# An antibody Fv against a staphylococcal bacteriocin

A histidine on a β-strand lay at the heart of this site, where both antibody chains reached it: VH against the residue's flank and VL through a hydrogen bond to its backbone. The target was a lactococcin 972 family bacteriocin from Staphylococcus, possibly just one domain of it.

Target: MQKGRKSGGYWIRGTTNKSVISKYKHYTHQGHASVINGNGTHKSGGWKAKGHWSDAVLKRTKHGNEAFYDHT

Starting Fv: VH: EVQLVESGGGLVKPGGSLRLSCAASGFTFSRSWMSWVRQTPEKRLEWVATIFPGRGGTYFPDSVQGRFTISRDNAKNSLYLQMNSLRAEDTAVYYCARIMEGSSGLTFDSWGQGTTVTVSS VL: DIVMTQTPLSLSVTPGQPASISCKSSQSSLYEDIDFRYNWYLQKPGQSPQLLIYLASNRFSGVPDRFSGSGSGTDFTLKISRVEAEDVGVYYCLQTTQLPSTFGGGTKVEIK

In silico complex, binder last:
Amino acid sequence: MQKGRKSGGYWIRGTTNKSVISKYKHYTHQGHASVINGNGTHKSGGWKAKGHWSDAVLKRTKHGNEAFYDHT
Amino acid sequence: EVQLVESGGGLVKPGGSLRLSCAASGFTFSRSWMSWVRQTPEKRLEWVATIFPGRGGTYFPDSVQGRFTISRDNAKNSLYLQMNSLRAEDTAVYYCARIMEGSSGLTFDSWGQGTTVTVSS
Amino acid sequence: DIVMTQTPLSLSVTPGQPASISCKSSQSSLYEDIDFRYNWYLQKPGQSPQLLIYLASNRFSGVPDRFSGSGSGTDFTLKISRVEAEDVGVYYCLQTTQLPSTFGGGTKVEIK
């Protein structure tokens, strides 16, 4: 799991033994987090207002797990 | 209210290229997941491309991977599909579609009227 | 890729009578919280497709309540309780449980 400031927000992302995870909040704009796994299954945490976490969690695959963030 | 207007279709020879455009209005384009979906002459519907908002990336089925590129210009409320190395099987009506906000997958809740691409010798 | 098989291929219905369309996926979703991501679309003659049902059973805004969706696993059904003339067109199901998202082959509904 990695975490830190990204593009005016805070991004937490990575894999556990079971999951691929993306969590993002933007300090001044809307934020969005999403994930995809190696089967092509994707999940969105939805757009959240400034200061609120967008959270996406999905069952991982062996390979091909990706985490993303966005903001307005 | 929500409007999606495609343009750029036409007749092109195999191996050629076309760039489709989609003008969006009536919603916050920069927040929306956007897709291209095509309808073949046999009336089959096929997902072609999706662009996730921001840094979420772009996705394609194997049939067009490496030949098509999807992009957006949020300042112009516009979605684009660059189609290269066109083949006869790419002949279709191409629809611009908005994906419903939330975690419902690729739920296309708004569609344009389509633009026709014909790939023929 | 998940193959979606629709039955019947066509359906001729007396006005006011019910209609039922089946859609079967070649494999179930691997994830419980994703396994309802099936949609139904109607394409009326000369028009682009329009969303009727999402997440297997939710009617989209403005869709009449004579349309209902149900199902789970690999078997999904769209029902029209009383077919009206405006319901004529081709109905498509869509799985969006994983990429590539895939449509069924379509079911043409006509009035007889």
């Amino acid at each position: 799991m990695q975490k830190g400031r990204k593009s005016g927000g805070y991004w937490i992302r990575g894999t556990t033994n079971k999951s691929v995870i993306s969590k993002y909040k933007h300090y001044t704009h809307q934020g969005h987090a999403s994930v995809i796994n190696g089967n092509g299954t994707h999940k969105s945490g939805g757009w959240k207002a400034k200061g609120h976490w967008s959270d996406a969690v999905l069952k991982r695959t062996k390979h091909g797990n990706e985490a993303f963030y966005d903001h307005t | 209210e929500v409007q999606l207007v495609e343009s750029g279709g036409g007749l092109v020879k195999p191996g050629g290229s076309l760039r489709l455009s989609c003008a969006a209005s009536g919603f916050t384009f920069s927040r929306s997941w956007m897709s291209w979906v095509r309808q073949t002459p046999e009336k089959r519907l096929e997902w072609v491309a999706t662009i996730f908002p921001g840094r979420g990336g772009t996705y394609f089925p194997d049939s067009v991977q490496g030949r098509f590129t999807i992009s957006r210009d949020n300042a112009k409320n516009s979605l684009y599909l660059q189609m290269n190395s066109l083949r006869a099987e790419d002949t279709a009506v191409y629809y611009c579609a908005r994906i419903m906000e939330g975690s419902s997958g690729l739920t296309f809740d708004s569609w344009g009227q389509g633009t026709t691409v014909t790939v023929s010798s | 890729d998940i193959v979606m098989t629709q039955t019947p291929l066509s359906l001729s219905v007396t006005p006011g009578q019910p209609a039922s369309i089946s859609c079967k996926s070649s494999q179930s979703s691997l994830y419980e919280d994703i396994d309802f991501r099936y949609n139904w679309y109607l394409q009326k003659p000369g028009q682009s497709p329009q969303l009727l049902i999402y997440l297997a059973s939710n009617r989209f805004s403005g869709v009449p309540d004579r349309f209902s969706g149900s199902g789970s696993g690999t078997d999904f059904t769209l029902k029209i309780s009383r077919v009206e003339a405006e319901d004529v067109g081709v109905y498509y199901c869509l799985q969006t449980t994983q990429l590539p998202s895939t449509f069924g082959g379509g079911t043409k509904v006509e009035i007889k």

All structures and effects here were computed, with predicted complexes judged at their interface and nothing measured. Numbering runs sequentially along each chain. Antibody residues are marked VH or VL, and unmarked residues belong to the target. Each mutant was compared with the parent sequence, the best design up to that point.

## CDR-L3 and the central strand

VL Ser101Tyr replaced a CDR-L3 serine that had no steady target contact. For this mutant, the interface was predicted to bind better, and it became the parent sequence. The tyrosine only grazed His42, and some packing on Trp47, Phe68 and Thr41 disappeared elsewhere, so the contacts did not explain the gain.

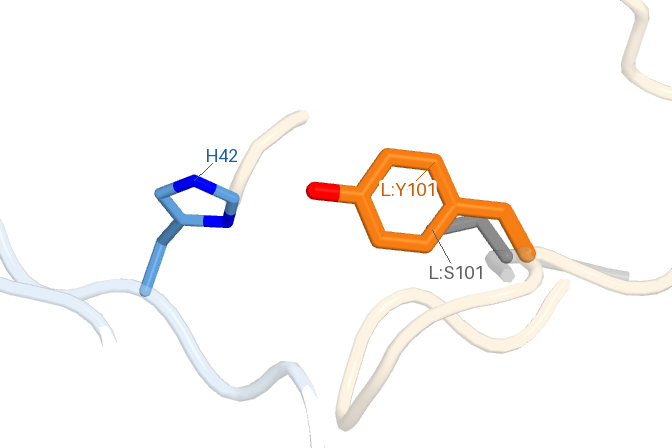
VL Ser101Tyr beside His42, with the old side chain gray, the new one orange and target residues blue. In every panel, a dashed line is a polar contact in that particular model; only those that persist from model to model count as bonds in the text.

VL Gln98Arg changed a residue that brushed Asn39, Gly40 and Thr41. The predicted affinity roughly equaled that of the parent sequence, which was retained. Arginine packed on Asn39 but formed no salt bridge, so its charge apparently added little.

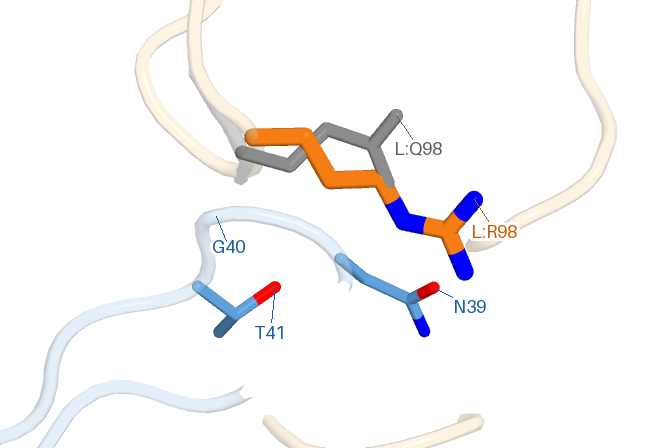
VL Gln98Arg with Asn39, Gly40 and Thr41.

## The flanks: CDR-H1, CDR-H2 and CDR-L1

VH Gly54Asn, at a glycine whose backbone hydrogen-bonded to Asp70, was paired with VL Gln98Ser, at that same lightly touching glutamine. Under these substitutions, modelled binding was worse, and neither was kept. Asparagine preserved the backbone bond and added packing and another hydrogen bond to Asp70, while serine barely reached Asn39 and Thr41. However, VH Phe52 moved from His42 to Phe68, VH Trp33 left Ser44, and VL Leu99 lost its backbone bond to Gly40. The local gain may have cost the fit along the central strand.

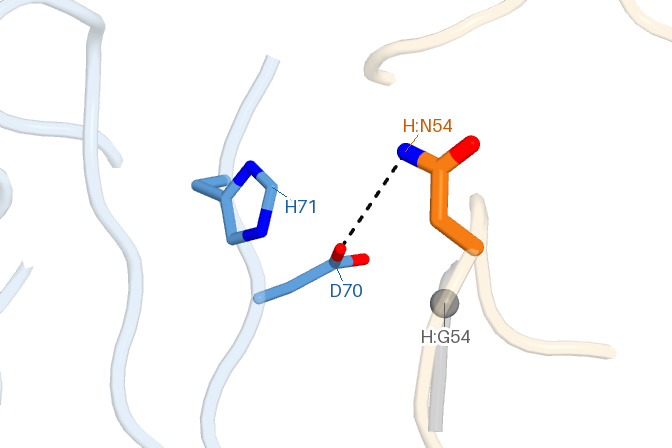
VH Gly54Asn with Asp70 and His71.

VH Arg31Lys came with VL Arg37Glu. VH Arg31 had packed on Trp47 and Thr72 and bonded to Trp47 through its backbone, while VL Arg37 had bonded to the His42 backbone. This mutant was predicted to bind far worse and was discarded. No reliable complex emerged. Glutamate cannot donate a hydrogen bond as arginine does, making the VL change a plausible, though unisolated, cause.

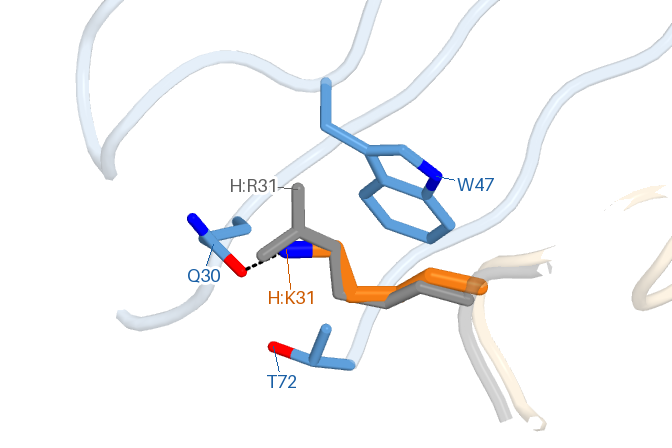
VH Arg31Lys with Gln30, Trp47 and Thr72.

VL Tyr31Phe removed the hydroxyl from a CDR-L1 ring that packed on Lys59. Its computed affinity trailed far behind that of the parent sequence, which stood. Phenylalanine still lay on Lys59, and VH Tyr59 gained a hydrogen bond to Glu66, but the VL Leu99 backbone bond to Gly40 broke. In the starting model the tyrosine had hydrogen-bonded to Asn37 and Asn39, so its hydroxyl may have helped seat the light chain.

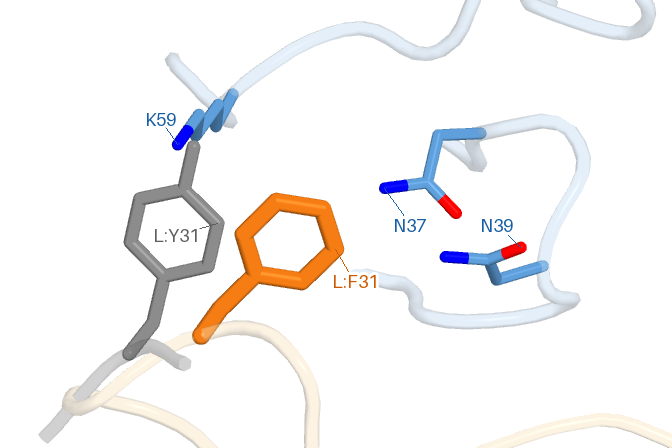
VL Tyr31Phe with Asn37, Asn39 and Lys59, the old binder laid onto the new pose.

Another mutant combined VL Tyr31Phe, Ile34Val and Tyr101His, at residues that had rested on Lys59, packed on Thr41 and grazed His42, respectively. Predicted binding was far worse, and the set was dropped. The model found no convincing pose. Losing the hydroxyl had already been costly alone, so the other substitutions could not be judged.

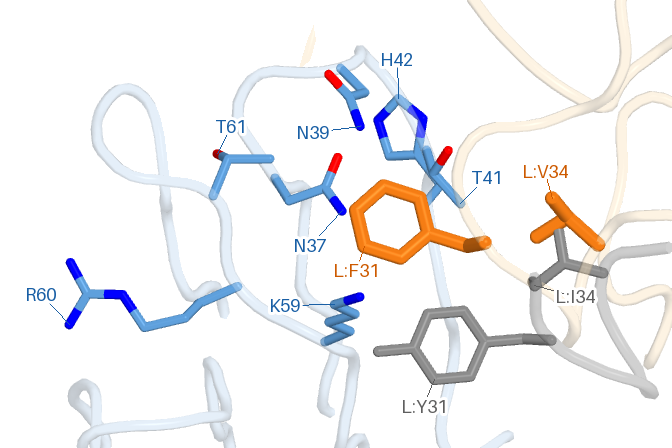
VL Tyr31Phe and Ile34Val near Asn37, Asn39, Thr41 and Lys59, with the mutant laid onto the earlier pose.

VH Trp33Leu and VL Tyr31Arg replaced rings that had packed on His32 and Ser44, and on Lys59, respectively. The interface was expected to bind far worse, so the parent sequence remained. Again the pose was unresolved. Leucine offers less flat surface than tryptophan, and arginine would bring positive charge beside a lysine; either could have hurt.

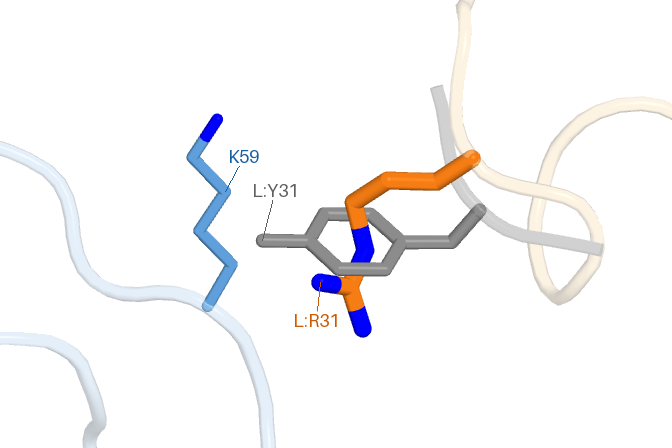
VL Tyr31Arg with Lys59.

VH Arg31Phe, Phe52Asn and Arg55Met altered the residues lying against Trp47 and Thr72, His42, and Tyr69, respectively. Their predicted affinity fell far below that of the parent sequence, and they were rejected. Without a trustworthy pose, the cause stayed open, although the mutant had given up both arginines' charges and a ring against His42.

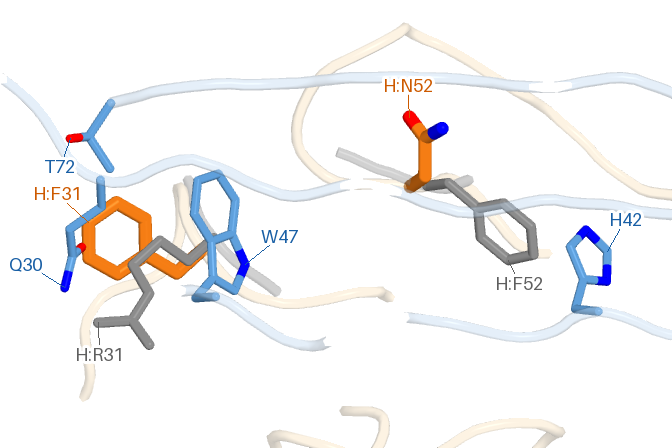
VH Arg31Phe and Phe52Asn with Gln30, His42, Trp47 and Thr72, the mutant laid onto the earlier pose.

## The histidine pair and its surroundings

VH Arg31Lys was combined with VH Trp33Tyr, where the arginine had lain on Trp47 and Thr72 and the tryptophan on His32 and Ser44. Under this pair, predicted binding was better, and both entered the parent sequence. Lysine kept the arginine's contacts and added a hydrogen bond to Gln30. Tyrosine packed on His32 and His42 and hydrogen-bonded to the latter, while VH Leu106 regained its packing on His42. A ring with a polar tip plausibly suited the histidines, though the credit could not be divided. The result also pointed to VL Arg37Glu as the likelier problem in the earlier lysine mutant.

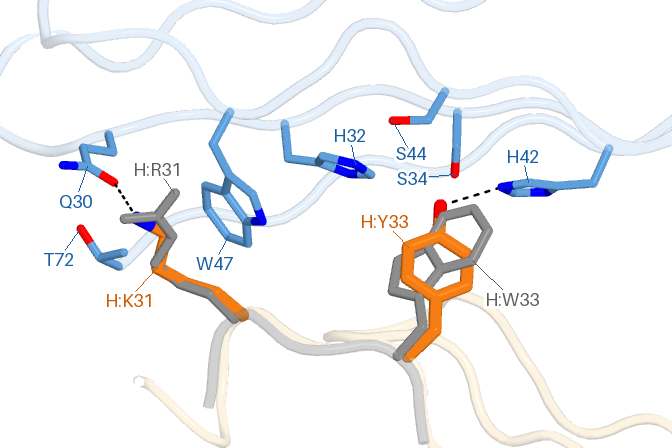
VH Arg31Lys and Trp33Tyr with Gln30, His32, His42, Ser44 and Trp47.

VH Gly57Leu, VL Leu30Phe and VL Leu99Trp were made together. The first two positions had skimmed Phe68 and Asn39, respectively; VL Leu99 had packed on Gly40 and shared a backbone bond with it. The interface was computed to bind worse, and the mutant was set aside. VH Leu57 packed on Glu66 and Phe68, whereas VL Phe30 found no steady partner. VL Trp99 covered Ile36, Asn39 and Gly40, but its backbone bond shifted to Asn39, and VH Glu101 lost a hydrogen bond to Ser44. The added bulk may have displaced the loops.

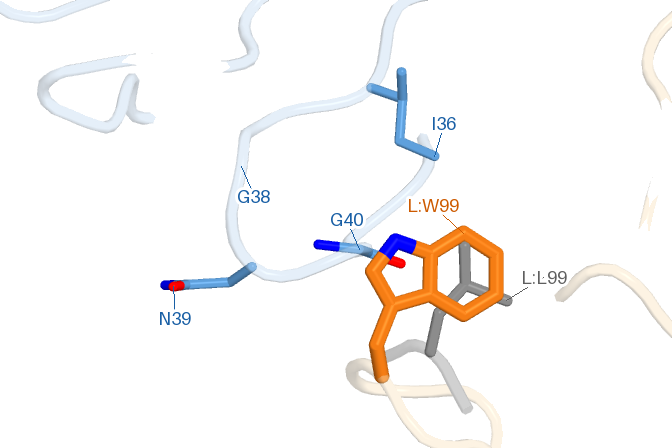
VL Leu99Trp with Ile36, Gly38, Asn39 and Gly40.

VH Ser32Tyr, at a position without steady contact, accompanied VH Arg55Gly, which removed a side chain bonded to Tyr69. The modelled affinity trailed the parent sequence by a wide margin, and neither was adopted. Neither new residue engaged the target, and the VH Glu101 bond to Ser44 vanished. Glycine probably left Tyr69 unsupported, although the tyrosine may have contributed.

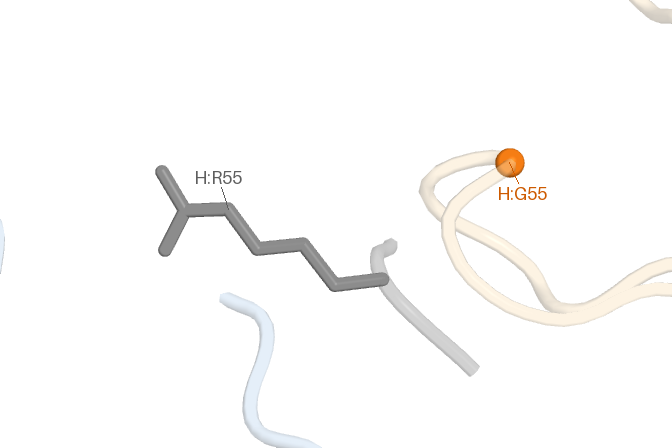
VH Arg55Gly, with the old binder laid onto the new pose and no target residue near enough to draw.

VH Arg55Trp, Tyr59Ile and Glu101Val replaced residues that hydrogen-bonded to Tyr69, Glu66 and Ser44, respectively; VH Tyr59 also packed on Ile36. Binding was predicted to be far worse, leaving the parent sequence unchanged. Tryptophan packed on Tyr69 and isoleucine on Ile36, but valine made no steady contact. Those hydrogen bonds were gone, as was the VL Leu99 bond to Gly40. Packing apparently could not replace the polar contacts.

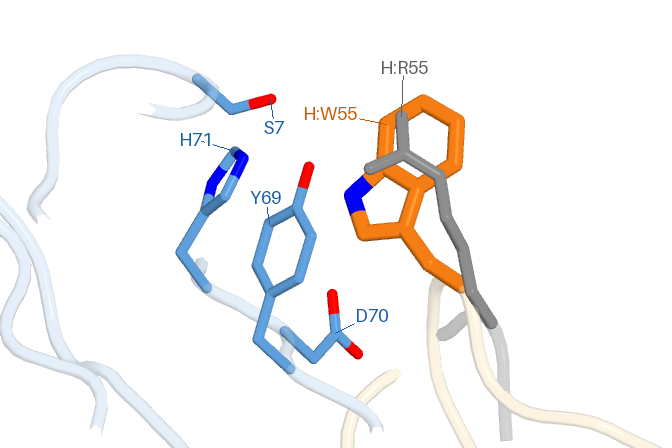
VH Arg55Trp with Ser7, Tyr69, Asp70 and His71.

VH Tyr33Glu replaced the ring against His32 and His42, and VL Thr97Leu changed a residue whose backbone bonded to Thr41. This mutant was expected to bind far worse and was not carried forward. Leucine kept the backbone bond, but glutamate scarcely touched His42. VH Glu101 lost Ser44, while VH Arg55 gained a hydrogen bond to Ser7. Uncovering the histidines seemed the likelier cause.

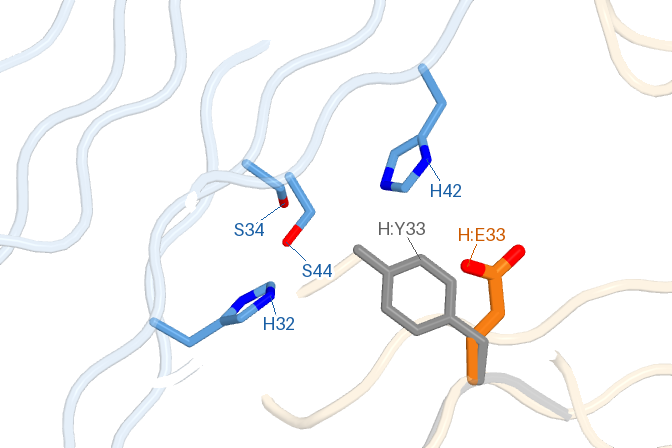
VH Tyr33Glu with His32, Ser34, His42 and Ser44.

## CDR-H3 and CDR-L3

VH Ser104Gly, at a serine with no steady contact, joined VL Thr97Leu and Leu99Phe, at the positions backbone-bonded to Thr41 and Gly40. The predicted affinity exceeded that of the parent sequence, and all three were kept. Glycine made no steady contact either, and both backbone bonds survived. Phenylalanine packed on Ile36 as well as Gly40, perhaps adding hydrophobic contact without the shift seen in the tryptophan mutant. No substitution was tested alone.

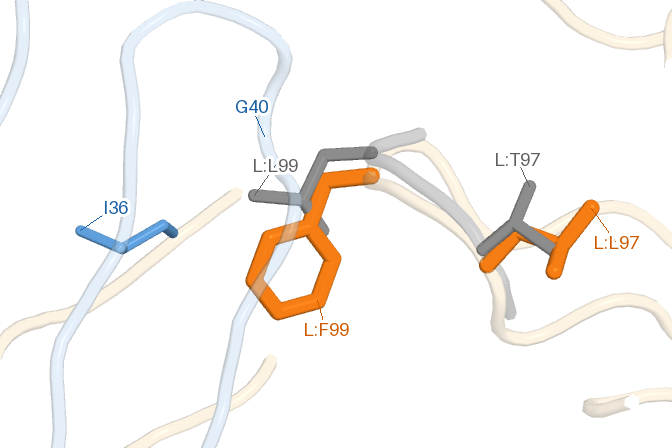
VL Leu99Phe and Thr97Leu with Ile36 and Gly40.

VH Glu101Leu replaced a carboxylate that hydrogen-bonded to His32 and Ser44. Under this substitution, computed binding was far worse, and glutamate stayed. Leucine made no steady contact and could not accept those bonds, which suggested that they were an important anchor.

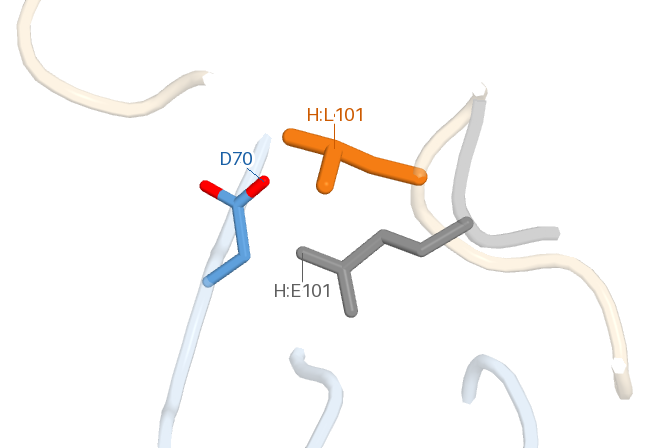
VH Glu101Leu with Asp70, the old binder laid onto the new pose.

## The whole interface

The best design carried VH Arg31Lys, Trp33Tyr and Ser104Gly, with VL Thr97Leu, Leu99Phe and Ser101Tyr. It was predicted to bind far better than the starting Fv, with a confidently modelled interface.

Final Fv: VH: EVQLVESGGGLVKPGGSLRLSCAASGFTFSKSYMSWVRQTPEKRLEWVATIFPGRGGTYFPDSVQGRFTISRDNAKNSLYLQMNSLRAEDTAVYYCARIMEGSGGLTFDSWGQGTTVTVSS VL: DIVMTQTPLSLSVTPGQPASISCKSSQSSLYEDIDFRYNWYLQKPGQSPQLLIYLASNRFSGVPDRFSGSGSGTDFTLKISRVEAEDVGVYYCLQTLQFPYTFGGGTKVEIK

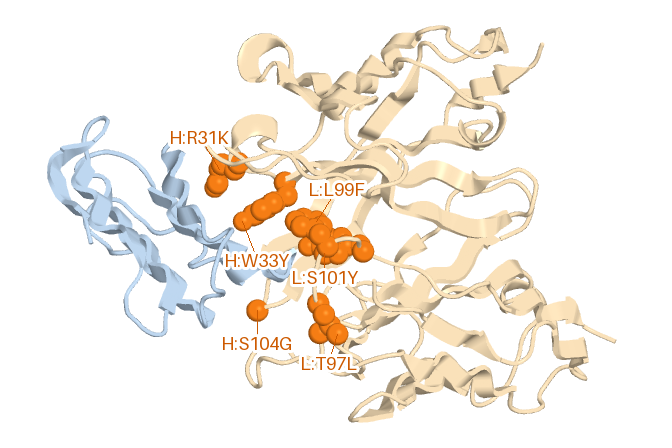
The final complex, with the target pale blue, the binder pale orange and side chains that differ from the start as orange spheres.

The predictions favored a binder that surrounded His32 and His42 with both rings and hydrogen-bonding groups: VH Tyr33 against the pair, VH Phe52 and Leu106 on His42, and VH Glu101 bonded to His32 and Ser44. Along the central strand, they favored preserving the backbone bonds from VL Leu97 to Thr41 and from VL Phe99 to Gly40, whose ring also covered Ile36. VL Arg37 bonded to the His42 backbone, and VL Asp33 paired with Lys43.

On the flanks, the best model placed VL Tyr31 by Asn37, Asn39 and Lys59, VH Lys31 by Gln30 and Trp47, VH Arg55 on Tyr69 and Asp70, and VH Tyr59 on Ile36 and Glu66. The clearest changes to avoid were removing the hydroxyl of VL Tyr31 and making VH Glu101 hydrophobic. Combined mutants also argued, less directly, against losing the ring at VH 33, the arginines at VH 55 and VL 37, or the backbone bond to Gly40.